# A Helical Minibinder on a DUF473 Domain Protein: Side Chains at the Interface

The target is a DUF473 domain-containing protein from the archaeon Methanocella, possibly one domain of a longer chain. The binder is a 78-residue minibinder.

Target sequence: MRLVALTGLSRDALNELSRRRVRTFEFHSANNVLAFSELSAGDRVFLVDASPSDLAPGLCGCIATIKAFDTRMQHVFFSSPGQSEEVESMSARAQLSFYSLGKIKSIERVGLYEPIHVEVIEVTYCEAR

Starting binder sequence: PPNKPVSEMSLAEIAALIRSFKPRMRRFPEAVLNGPDESFANFFLELFSGEPLTKAQRRAVRREVKKLIREIRRELRQ

This is the structural model for those sequences.
Amino acid sequence: MRLVALTGLSRDALNELSRRRVRTFEFHSANNVLAFSELSAGDRVFLVDASPSDLAPGLCGCIATIKAFDTRMQHVFFSSPGQSEEVESMSARAQLSFYSLGKIKSIERVGLYEPIHVEVIEVTYCEAR
Amino acid sequence: PPNKPVSEMSLAEIAALIRSFKPRMRRFPEAVLNGPDESFANFFLELFSGEPLTKAQRRAVRREVKKLIREIRRELRQ
Repeated sequence: MRLVALTGLSRDALNELSRRRVRTFEFHSANNVLAFSELSAGDRVFLVDASPSDLAPGLCGCIATIKAFDTRMQHVFFSSPGQSEEVESMSARAQLSFYSLGKIKSIERVGLYEPIHVEVIEVTYCEAR
Repeated sequence: PPNKPVSEMSLAEIAALIRSFKPRMRRFPEAVLNGPDESFANFFLELFSGEPLTKAQRRAVRREVKKLIREIRRELRQ
């Protein structure tokens, strides 16, 4: 199945989603927030702990259904080596329902600033990385 | 869609890229779209932050994003 990828999530948050079946996530990275411009309640997404540039076939994550989401302006910390800055930017908050574990078969990158799509297959467990 | 980073774009290419986001930006809630112009500039500067940008490129991003969001707001009032 072909899904929008939401990236950079913690493994602990993904494990919690699979255990509790429903969890609210906050997304602060511009790449993830932009992806919500093409998403709706009822859509499925693929959640993975890799950064956008580290996506690769074989990575394991969660397939989840969007129950609800909204976007808002929020103070976020922007930091780089040697400095930290608080700025206002967009964020997204989404209630996600666990559907299945999934493994990436292939990755589709239409452009550098477009949401990343992944072809995933359902799996029953993920091997440790 | 462009296959090169903003750091390698001309100012004209940057303007065209930002203009191309208009349909996606219109999908955000009106309450969000009425937020501060600078917040949208910060959003796009983060989106483009894979490579360092020149001062001129950063100015172009800020200018074009503010122009885009003001245009969207004007259209929503109609």

## The site

The target offers a greasy patch with a charged rim. Its helical residues Ala30, Val33 and Leu34 form one hydrophobic area, and Thr71, Met73 and Met90, on strands, form another. Around them lie the acidic residues Glu38, Glu88 and Glu114, while the loop from Val110 to Pro115 contributes Leu112 and the aromatic Tyr113.

The starting binder meets this surface with three helices and its N-terminal loop. On helix 3, binder Phe43 packs on target Ala30, Val33, Leu34 and Met90, with binder Leu47 and Phe48 beside it. On helix 1, binder Arg24 forms a salt bridge with target Glu114. In the N-terminal loop, the backbone of binder Val6 hydrogen-bonds to target Tyr113.

Every structure and every effect on binding described here is computed; none has been measured. Each variant is compared with the parent sequence, the best design up to that point.

## S39K

The mutation S39K, on helix 3, is predicted to impair binding. In the parent sequence, binder Ser39 packs on target Met73 and Glu88 and hydrogen-bonds to Glu88. Lys39 keeps the packing but loses the hydrogen bond. A lysine near a glutamate might be expected to form a salt bridge, yet none appears in the model. The lost hydrogen bond may contribute to the result, though the contacts do not settle the matter. Serine stays.

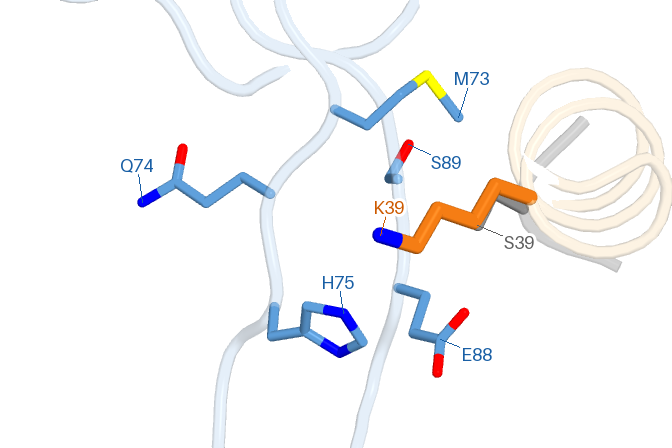
Close-up of S39K near target Met73 and Glu88, with the old side chain in gray, the new one in orange and the target's residues in blue. Only one of the repeated predictions is pictured each time, with dashes for its possible hydrogen bonds; the text follows the consensus of the predictions, so the two can differ.

## P5S, F28R and E46N

This variant combines P5S in the N-terminal loop, F28R in the loop after helix 1 and E46N on helix 3. The modelled interaction gets weaker. Ser5 makes only slight contact with target Leu112 and Tyr113, where Pro5 packs on Leu112. Arg28 gives up Phe28's packing on target Ser37, Thr71 and Met90 for hydrogen bonds to the backbone of Leu39 and to Ser40. Asn46 packs on target Ala30 and Phe78 but loses Glu46's hydrogen bond to the backbone of Ala30. Exchanging a greasy ring for a charged chain beside Met90 may be costly, but the three mutations cannot be separated. None is kept.

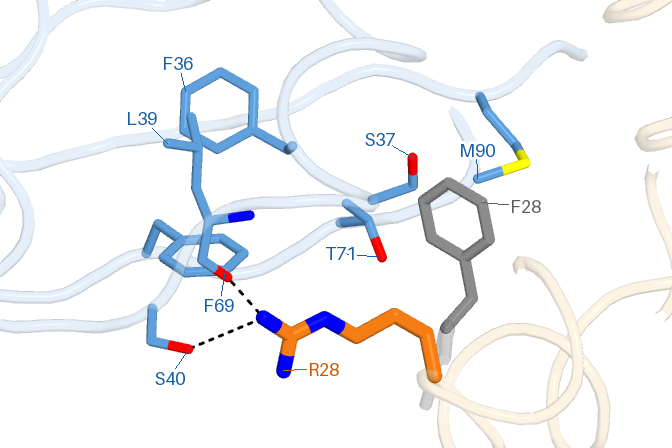
Close-up of F28R, with target Ser37, Leu39, Ser40, Thr71 and Met90 among the residues drawn.

## E46F

On its own, E46F is expected to make little difference to binding. The parent's Glu46 packs on target Ser29 and Ala30 and hydrogen-bonds to the backbone of Ala30. Phe46 turns to other neighbors, packing on target Val76, Phe78, Val87 and Ser89. Elsewhere, binder Arg27 loses its hydrogen bond to the backbone of Ser37, and binder Leu47 loses its packing on Leu34. New hydrophobic contact may roughly offset these losses. With no gain to carry forward, Glu46 remains.

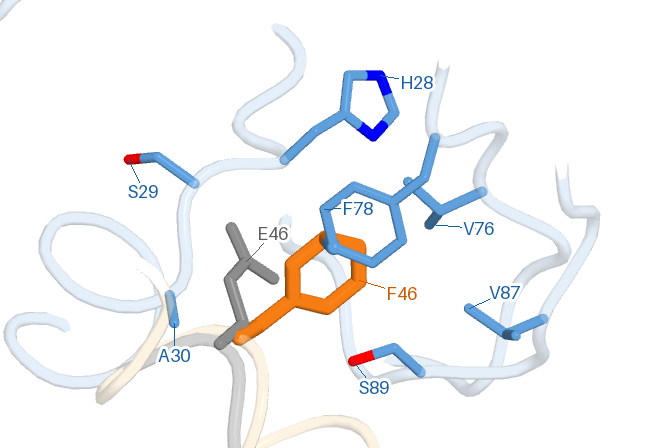
Close-up of E46F, with target Ala30, Val76, Phe78, Val87 and Ser89 among the residues drawn.

## F48H

The mutation F48H, near the end of helix 3, is predicted to impair binding severely. Phe48 packs on target Tyr113. His48 still does so and adds a hydrogen bond to the same residue, so a simple count of contacts would not foretell the drop. One possible reason is that histidine is smaller and more polar than phenylalanine, and so gives a poorer hydrophobic partner for the tyrosine ring. The parent sequence keeps Phe48.

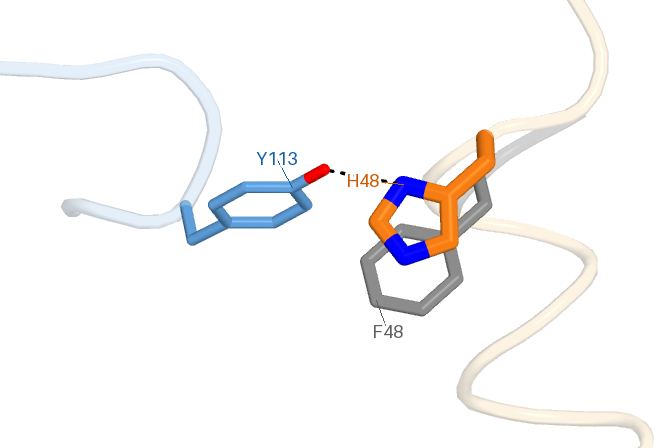
Close-up of F48H facing target Tyr113.

## F40M

With F40M, on helix 3, the modelled interaction gets weaker. Phe40 packs on target Met73 and Met90, bridging two methionines with one aromatic ring. Met40 is also hydrophobic, but it reaches only Met90. Binder Phe28 loses its packing on Ser37 as well, while binder Pro29 gains contact with Thr71. The lost contact with Met73 is a plausible cause, not a proven one. Phenylalanine is retained.

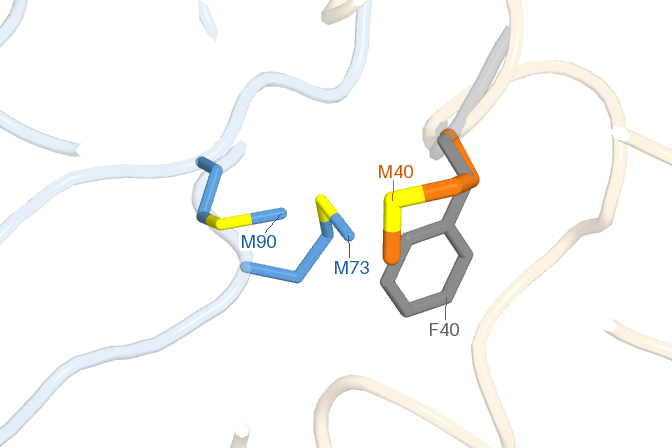
Close-up of F40M beside target Met73 and Met90.

## F43Y

The mutation F43Y is expected to hurt binding badly, although it adds only a hydroxyl group. Phe43 sits on helix 3 against target Ala30, Val33, Leu34 and Met90. Tyr43 gains hydrogen bonds to the backbone of Ala30 and Leu34 but no longer packs on Leu34, and binder Leu47 loses its own contact there. The likely difficulty is polarity: a hydroxyl is placed among hydrophobic side chains, and the new hydrogen bonds do not appear to repay the cost. Phe43 stays.

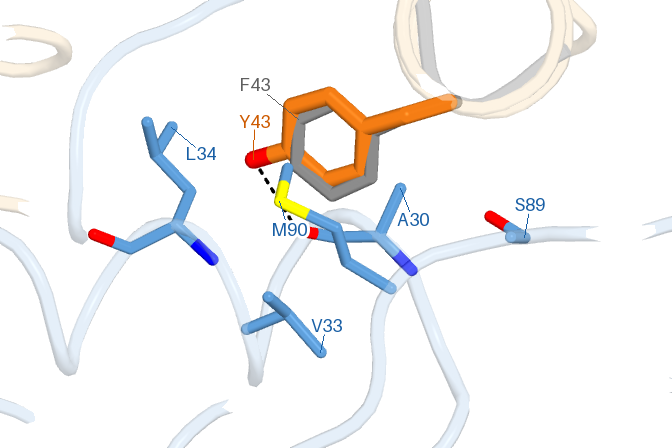
Close-up of F43Y, with target Ala30, Val33, Leu34 and Met90 among the residues drawn.

## F40E

Replacing the same helix 3 phenylalanine with an acid, F40E, leaves predicted binding about level with the parent sequence. Glu40 has no lasting contact with the target, so the packing on Met73 and Met90 disappears. Binder Val32 also loses Thr71 and Met90. In partial exchange, binder Met25 packs on Met90, Phe28 on Phe36 and Pro2 on Tyr113. These new contacts may compensate, but nothing in the model explains why glutamate fares better here than methionine. Phe40 is kept.

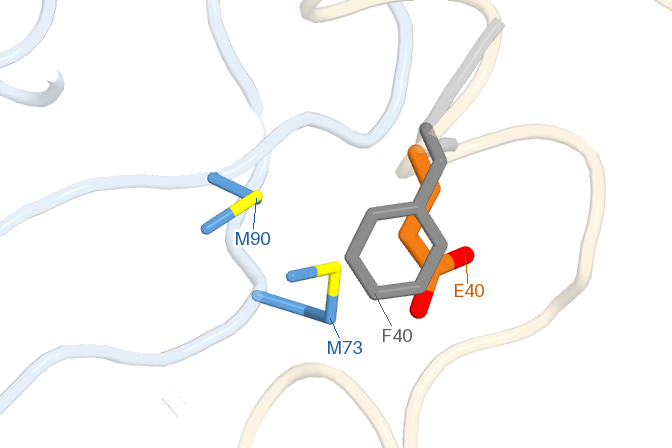
Close-up of F40E beside target Met73 and Met90.

## A31V, G35S and G50D

This variant joins A31V on helix 2, G35S in the loop that follows and G50D in the loop after helix 3. Together they are predicted to improve binding. In the parent sequence none of the three positions has a lasting contact with the target. Now Val31 packs on target Arg72 and Met73, and Ser35 packs on Met73, while Asp50 still touches nothing. Binder Arg24 gains a hydrogen bond to the backbone of Tyr113, and binder Glu51 gains one to Tyr113. Binder Val32 loses Thr71 and Met90, and Phe40 loses Met90. The added contact around Met73 may help, but the credit belongs to the group. All three mutations enter the parent sequence.

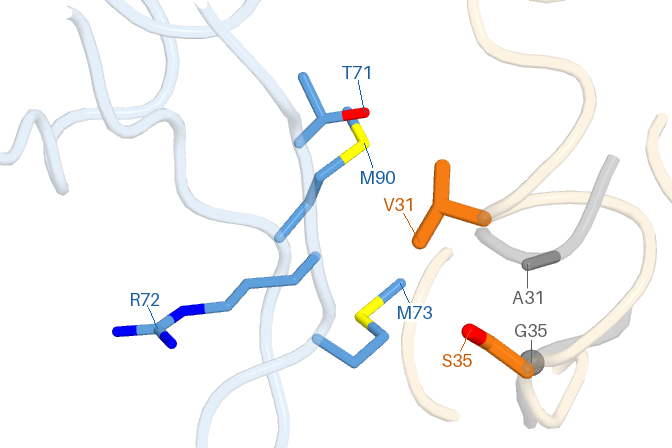
Close-up of A31V and G35S near target Thr71, Arg72, Met73 and Met90.

## N3S, F21W and L47F

Here N3S in the N-terminal loop, F21W on helix 1 and L47F on helix 3 are combined, and the modelled interaction gets much weaker. Ser3 keeps the hydrogen bond to the backbone of target Leu112 but loses Asn3's packing on Gly111. Trp21 packs on Tyr113 as well as Leu34, and Phe47 touches the same four residues as Leu47. Binder Asn42 and Glu46, however, lose their hydrogen bonds to the backbone of Glu88 and Ala30. Two larger aromatic side chains may crowd the interface, but the individual effects remain unknown. All three mutations are dropped.

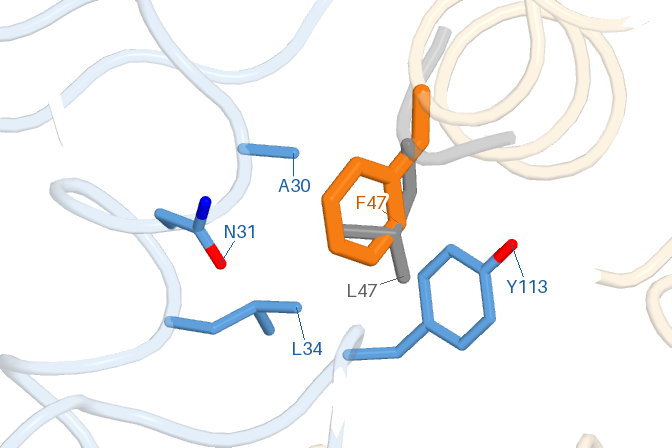
Close-up of L47F among target Ala30, Asn31, Leu34 and Tyr113.

## P5F, R24T and V31D

P5F, R24T and V31D, taken together, are predicted to impair binding severely. Phe5 still packs on target Leu112. On helix 1, Thr24 barely reaches Leu34 and Ser37, whereas Arg24 packs on Ser37, hydrogen-bonds to the backbone of Tyr113 and forms a salt bridge with Glu114. On helix 2, Asp31 loses Val31's packing on Arg72 and Met73. Threonine is short and uncharged, so it cannot replace arginine's salt bridge, a likely part of the loss. How much each mutation contributes is unresolved, and the parent sequence is unchanged.

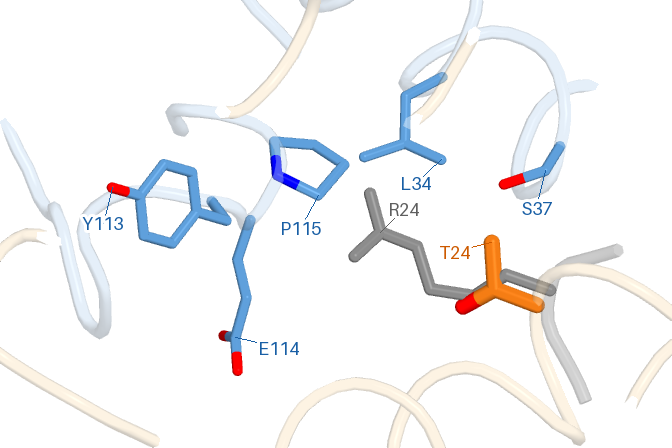
Close-up of R24T, with target Leu34, Ser37, Tyr113 and Glu114 among the residues drawn.

## L47V

Tested alone, L47V is expected to hurt binding. Leu47, on helix 3, packs on target Ala30, Asn31, Leu34 and Tyr113; Val47 keeps only Ala30. Binder Asn42 and Glu46 also lose their hydrogen bonds to the target's backbone. Valine is just as greasy but shorter, so the simplest inference is that it fails to fill the space leucine occupies. Leu47 is retained.

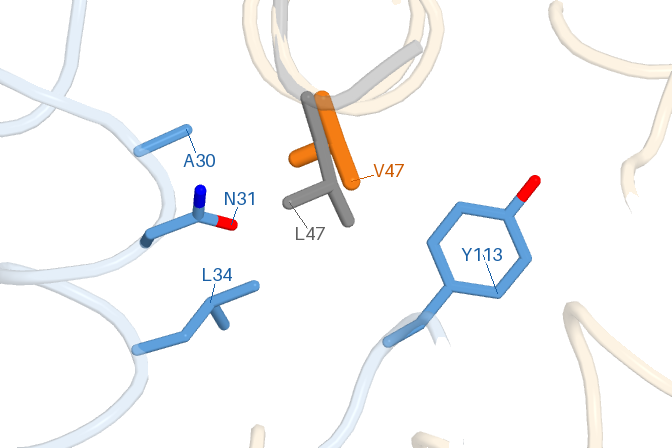
Close-up of L47V among target Ala30, Asn31, Leu34 and Tyr113.

## F28T, F43V and E51D

This variant carries F28T, F43V and E51D, and its modelled interaction is much weaker. In the parent sequence, Phe28 packs on target Phe36, Ser37, Thr71 and Met90, Phe43 fills the patch around Leu34, and Glu51 hydrogen-bonds to Tyr113. For the variant, the model does not settle on a reliable placement, so its contacts cannot be read. Two aromatic rings give way to small side chains, which may cost much hydrophobic contact, but the mutations are not separated. None is carried forward.

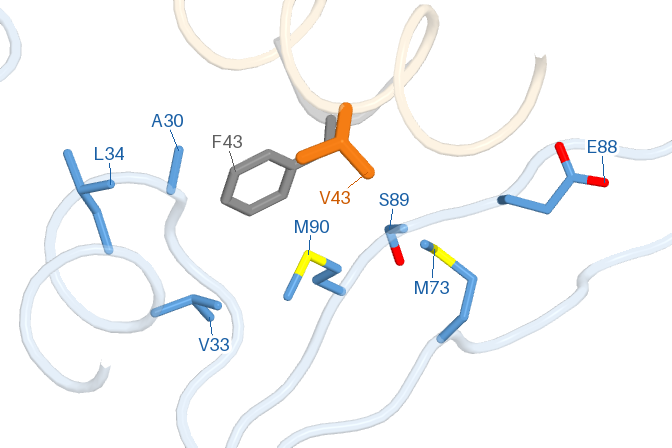
Close-up of F43V, with target Ala30, Val33, Leu34 and Met90 among the residues drawn.

## E46S

The mutation E46S, on helix 3, is predicted to improve binding. The contacts do not explain why: Glu46 hydrogen-bonds to the backbone of target Ala30, whereas Ser46 only grazes Ala30 and Phe78. The one gain elsewhere is binder Pro1 packing on Val110. Serine is smaller and uncharged, but loss of charge alone is not a sufficient account, since E46F is also uncharged and merely holds level. Ser46 joins the parent sequence.

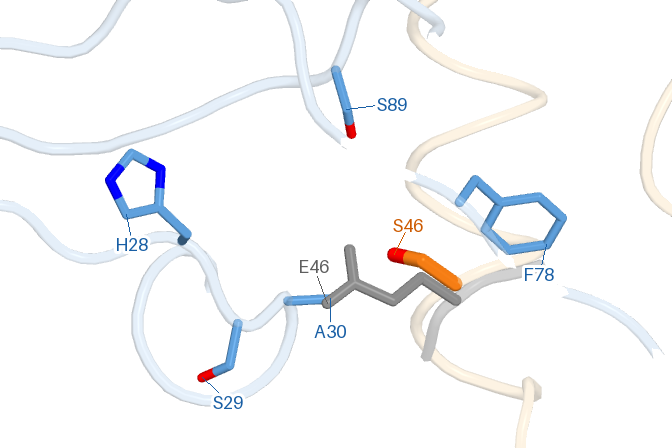
Close-up of E46S, with target Ala30 and Phe78 among the residues drawn.

## F21Y

With F21Y, on helix 1, the modelled interaction gets stronger. Phe21 packs on target Leu34. Tyr21 keeps that contact and adds a hydrogen bond to the backbone of Tyr113. Binder Arg24 rearranges too, losing its own hydrogen bond to that backbone but packing on Leu34, hydrogen-bonding to Ser37 and forming a salt bridge with Glu38. Retaining the ring while adding a satisfied polar group is a reasonable explanation. Tyr21 is carried forward.

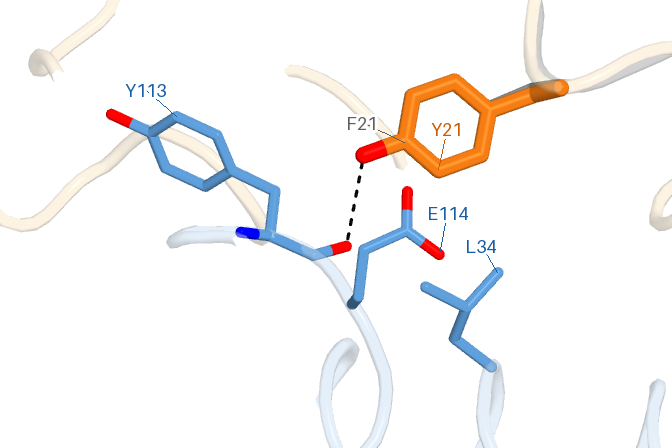
Close-up of F21Y near target Leu34, Tyr113 and Glu114.

## S39E

Position 39 on helix 3 now receives an acid, S39E, and predicted binding is essentially unchanged. Glu39 still packs on target Met73 and Glu88, but it loses Ser39's hydrogen bond to Glu88 and brings a like charge close to it. Binder Asn42 loses its packing on Val87, while binder Met25 gains contact with Met90. Repulsion would be expected to count against the mutation; the contact with Met90 may offset it. Ser39 remains.

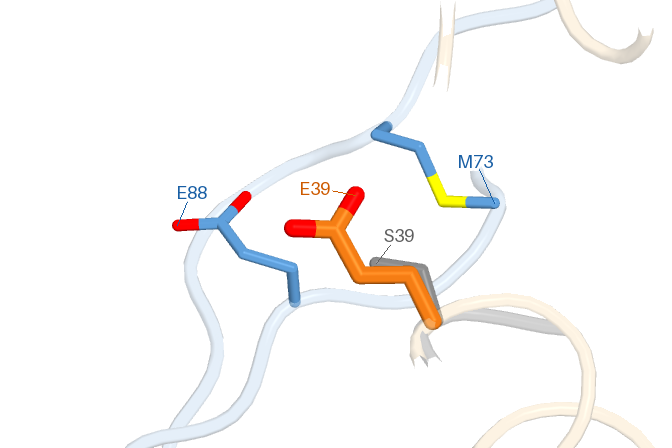
Close-up of S39E beside target Met73 and Glu88.

## Y21W, N42R and P52R

The last variant unites Y21W on helix 1, N42R on helix 3 and P52R in the C-terminal loop. It is predicted to impair binding severely. Trp21 packs on target Tyr113 but loses both Leu34 and the hydrogen bond to Tyr113's backbone. Arg42 forms a salt bridge with Glu88, replacing Asn42's packing on Val87 and its hydrogen bond to the backbone of Glu88. Arg52 loses Pro52's contact with Pro81. Here one new salt bridge does not outweigh the combined losses, though their shares are unknown. The parent sequence stands.

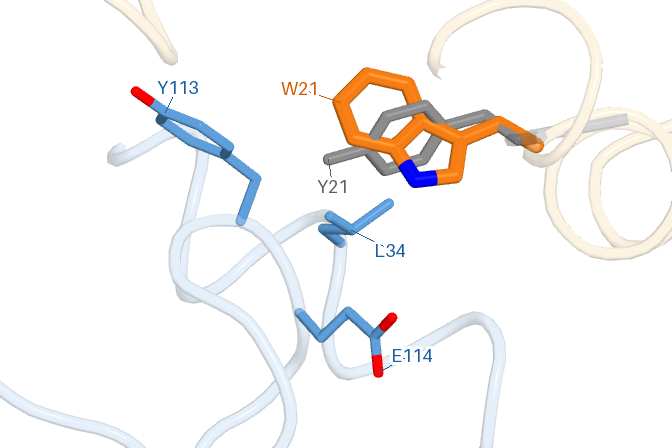
Close-up of Y21W near target Leu34, Tyr113 and Glu114.

## The final design

The best design overall is the parent sequence after F21Y. It carries F21Y, A31V, G35S, E46S and G50D, and its predicted binding is far better than that of the starting binder.

Final binder sequence: PPNKPVSEMSLAEIAALIRSYKPRMRRFPEVVLNSPDESFANFFLSLFSDEPLTKAQRRAVRREVKKLIREIRRELRQ

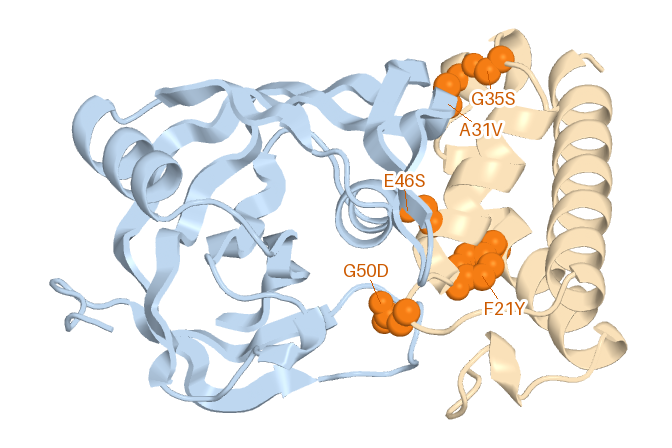
The whole final complex, with the target in pale blue, the binder in pale orange and the side chains that differ from the start shown as orange spheres.

## What this target wants from a binder

The predictions favor a hydrophobic core on helix 3. Position 43 wants phenylalanine against target Ala30, Val33, Leu34 and Met90; even tyrosine is costly there. Position 47 wants leucine, since valine is too short, and phenylalanine appears only in a group that fails. Position 48 favors phenylalanine against Tyr113, not histidine.

On helix 1, position 21 favors tyrosine, which combines a ring on Leu34 with a hydrogen bond to the backbone of Tyr113. Tryptophan appears there twice, both times in much weaker combinations, so the doubt about it is shared with its companions. Arginine at position 24 suits the acidic rim of Glu38 and Glu114, although its replacement by threonine was never isolated. Phenylalanine at position 28 looks useful near Met90, with the same reservation.

Other positions are more tolerant or less clear. Position 39 accepts serine or glutamate but not lysine, despite the nearby Glu88. Position 40 holds level with phenylalanine or glutamate and weakens with methionine. Position 46 does best with serine, for reasons the contacts do not reveal. Valine at 31 and serine at 35 add contact near Met73, but their benefit is known only together with G50D.

The broader lesson is to avoid polar groups in the Leu34 pocket, and to avoid judging a mutation by its new hydrogen bonds alone: F43Y and F48H both gain them, and both are predicted to bind far less well.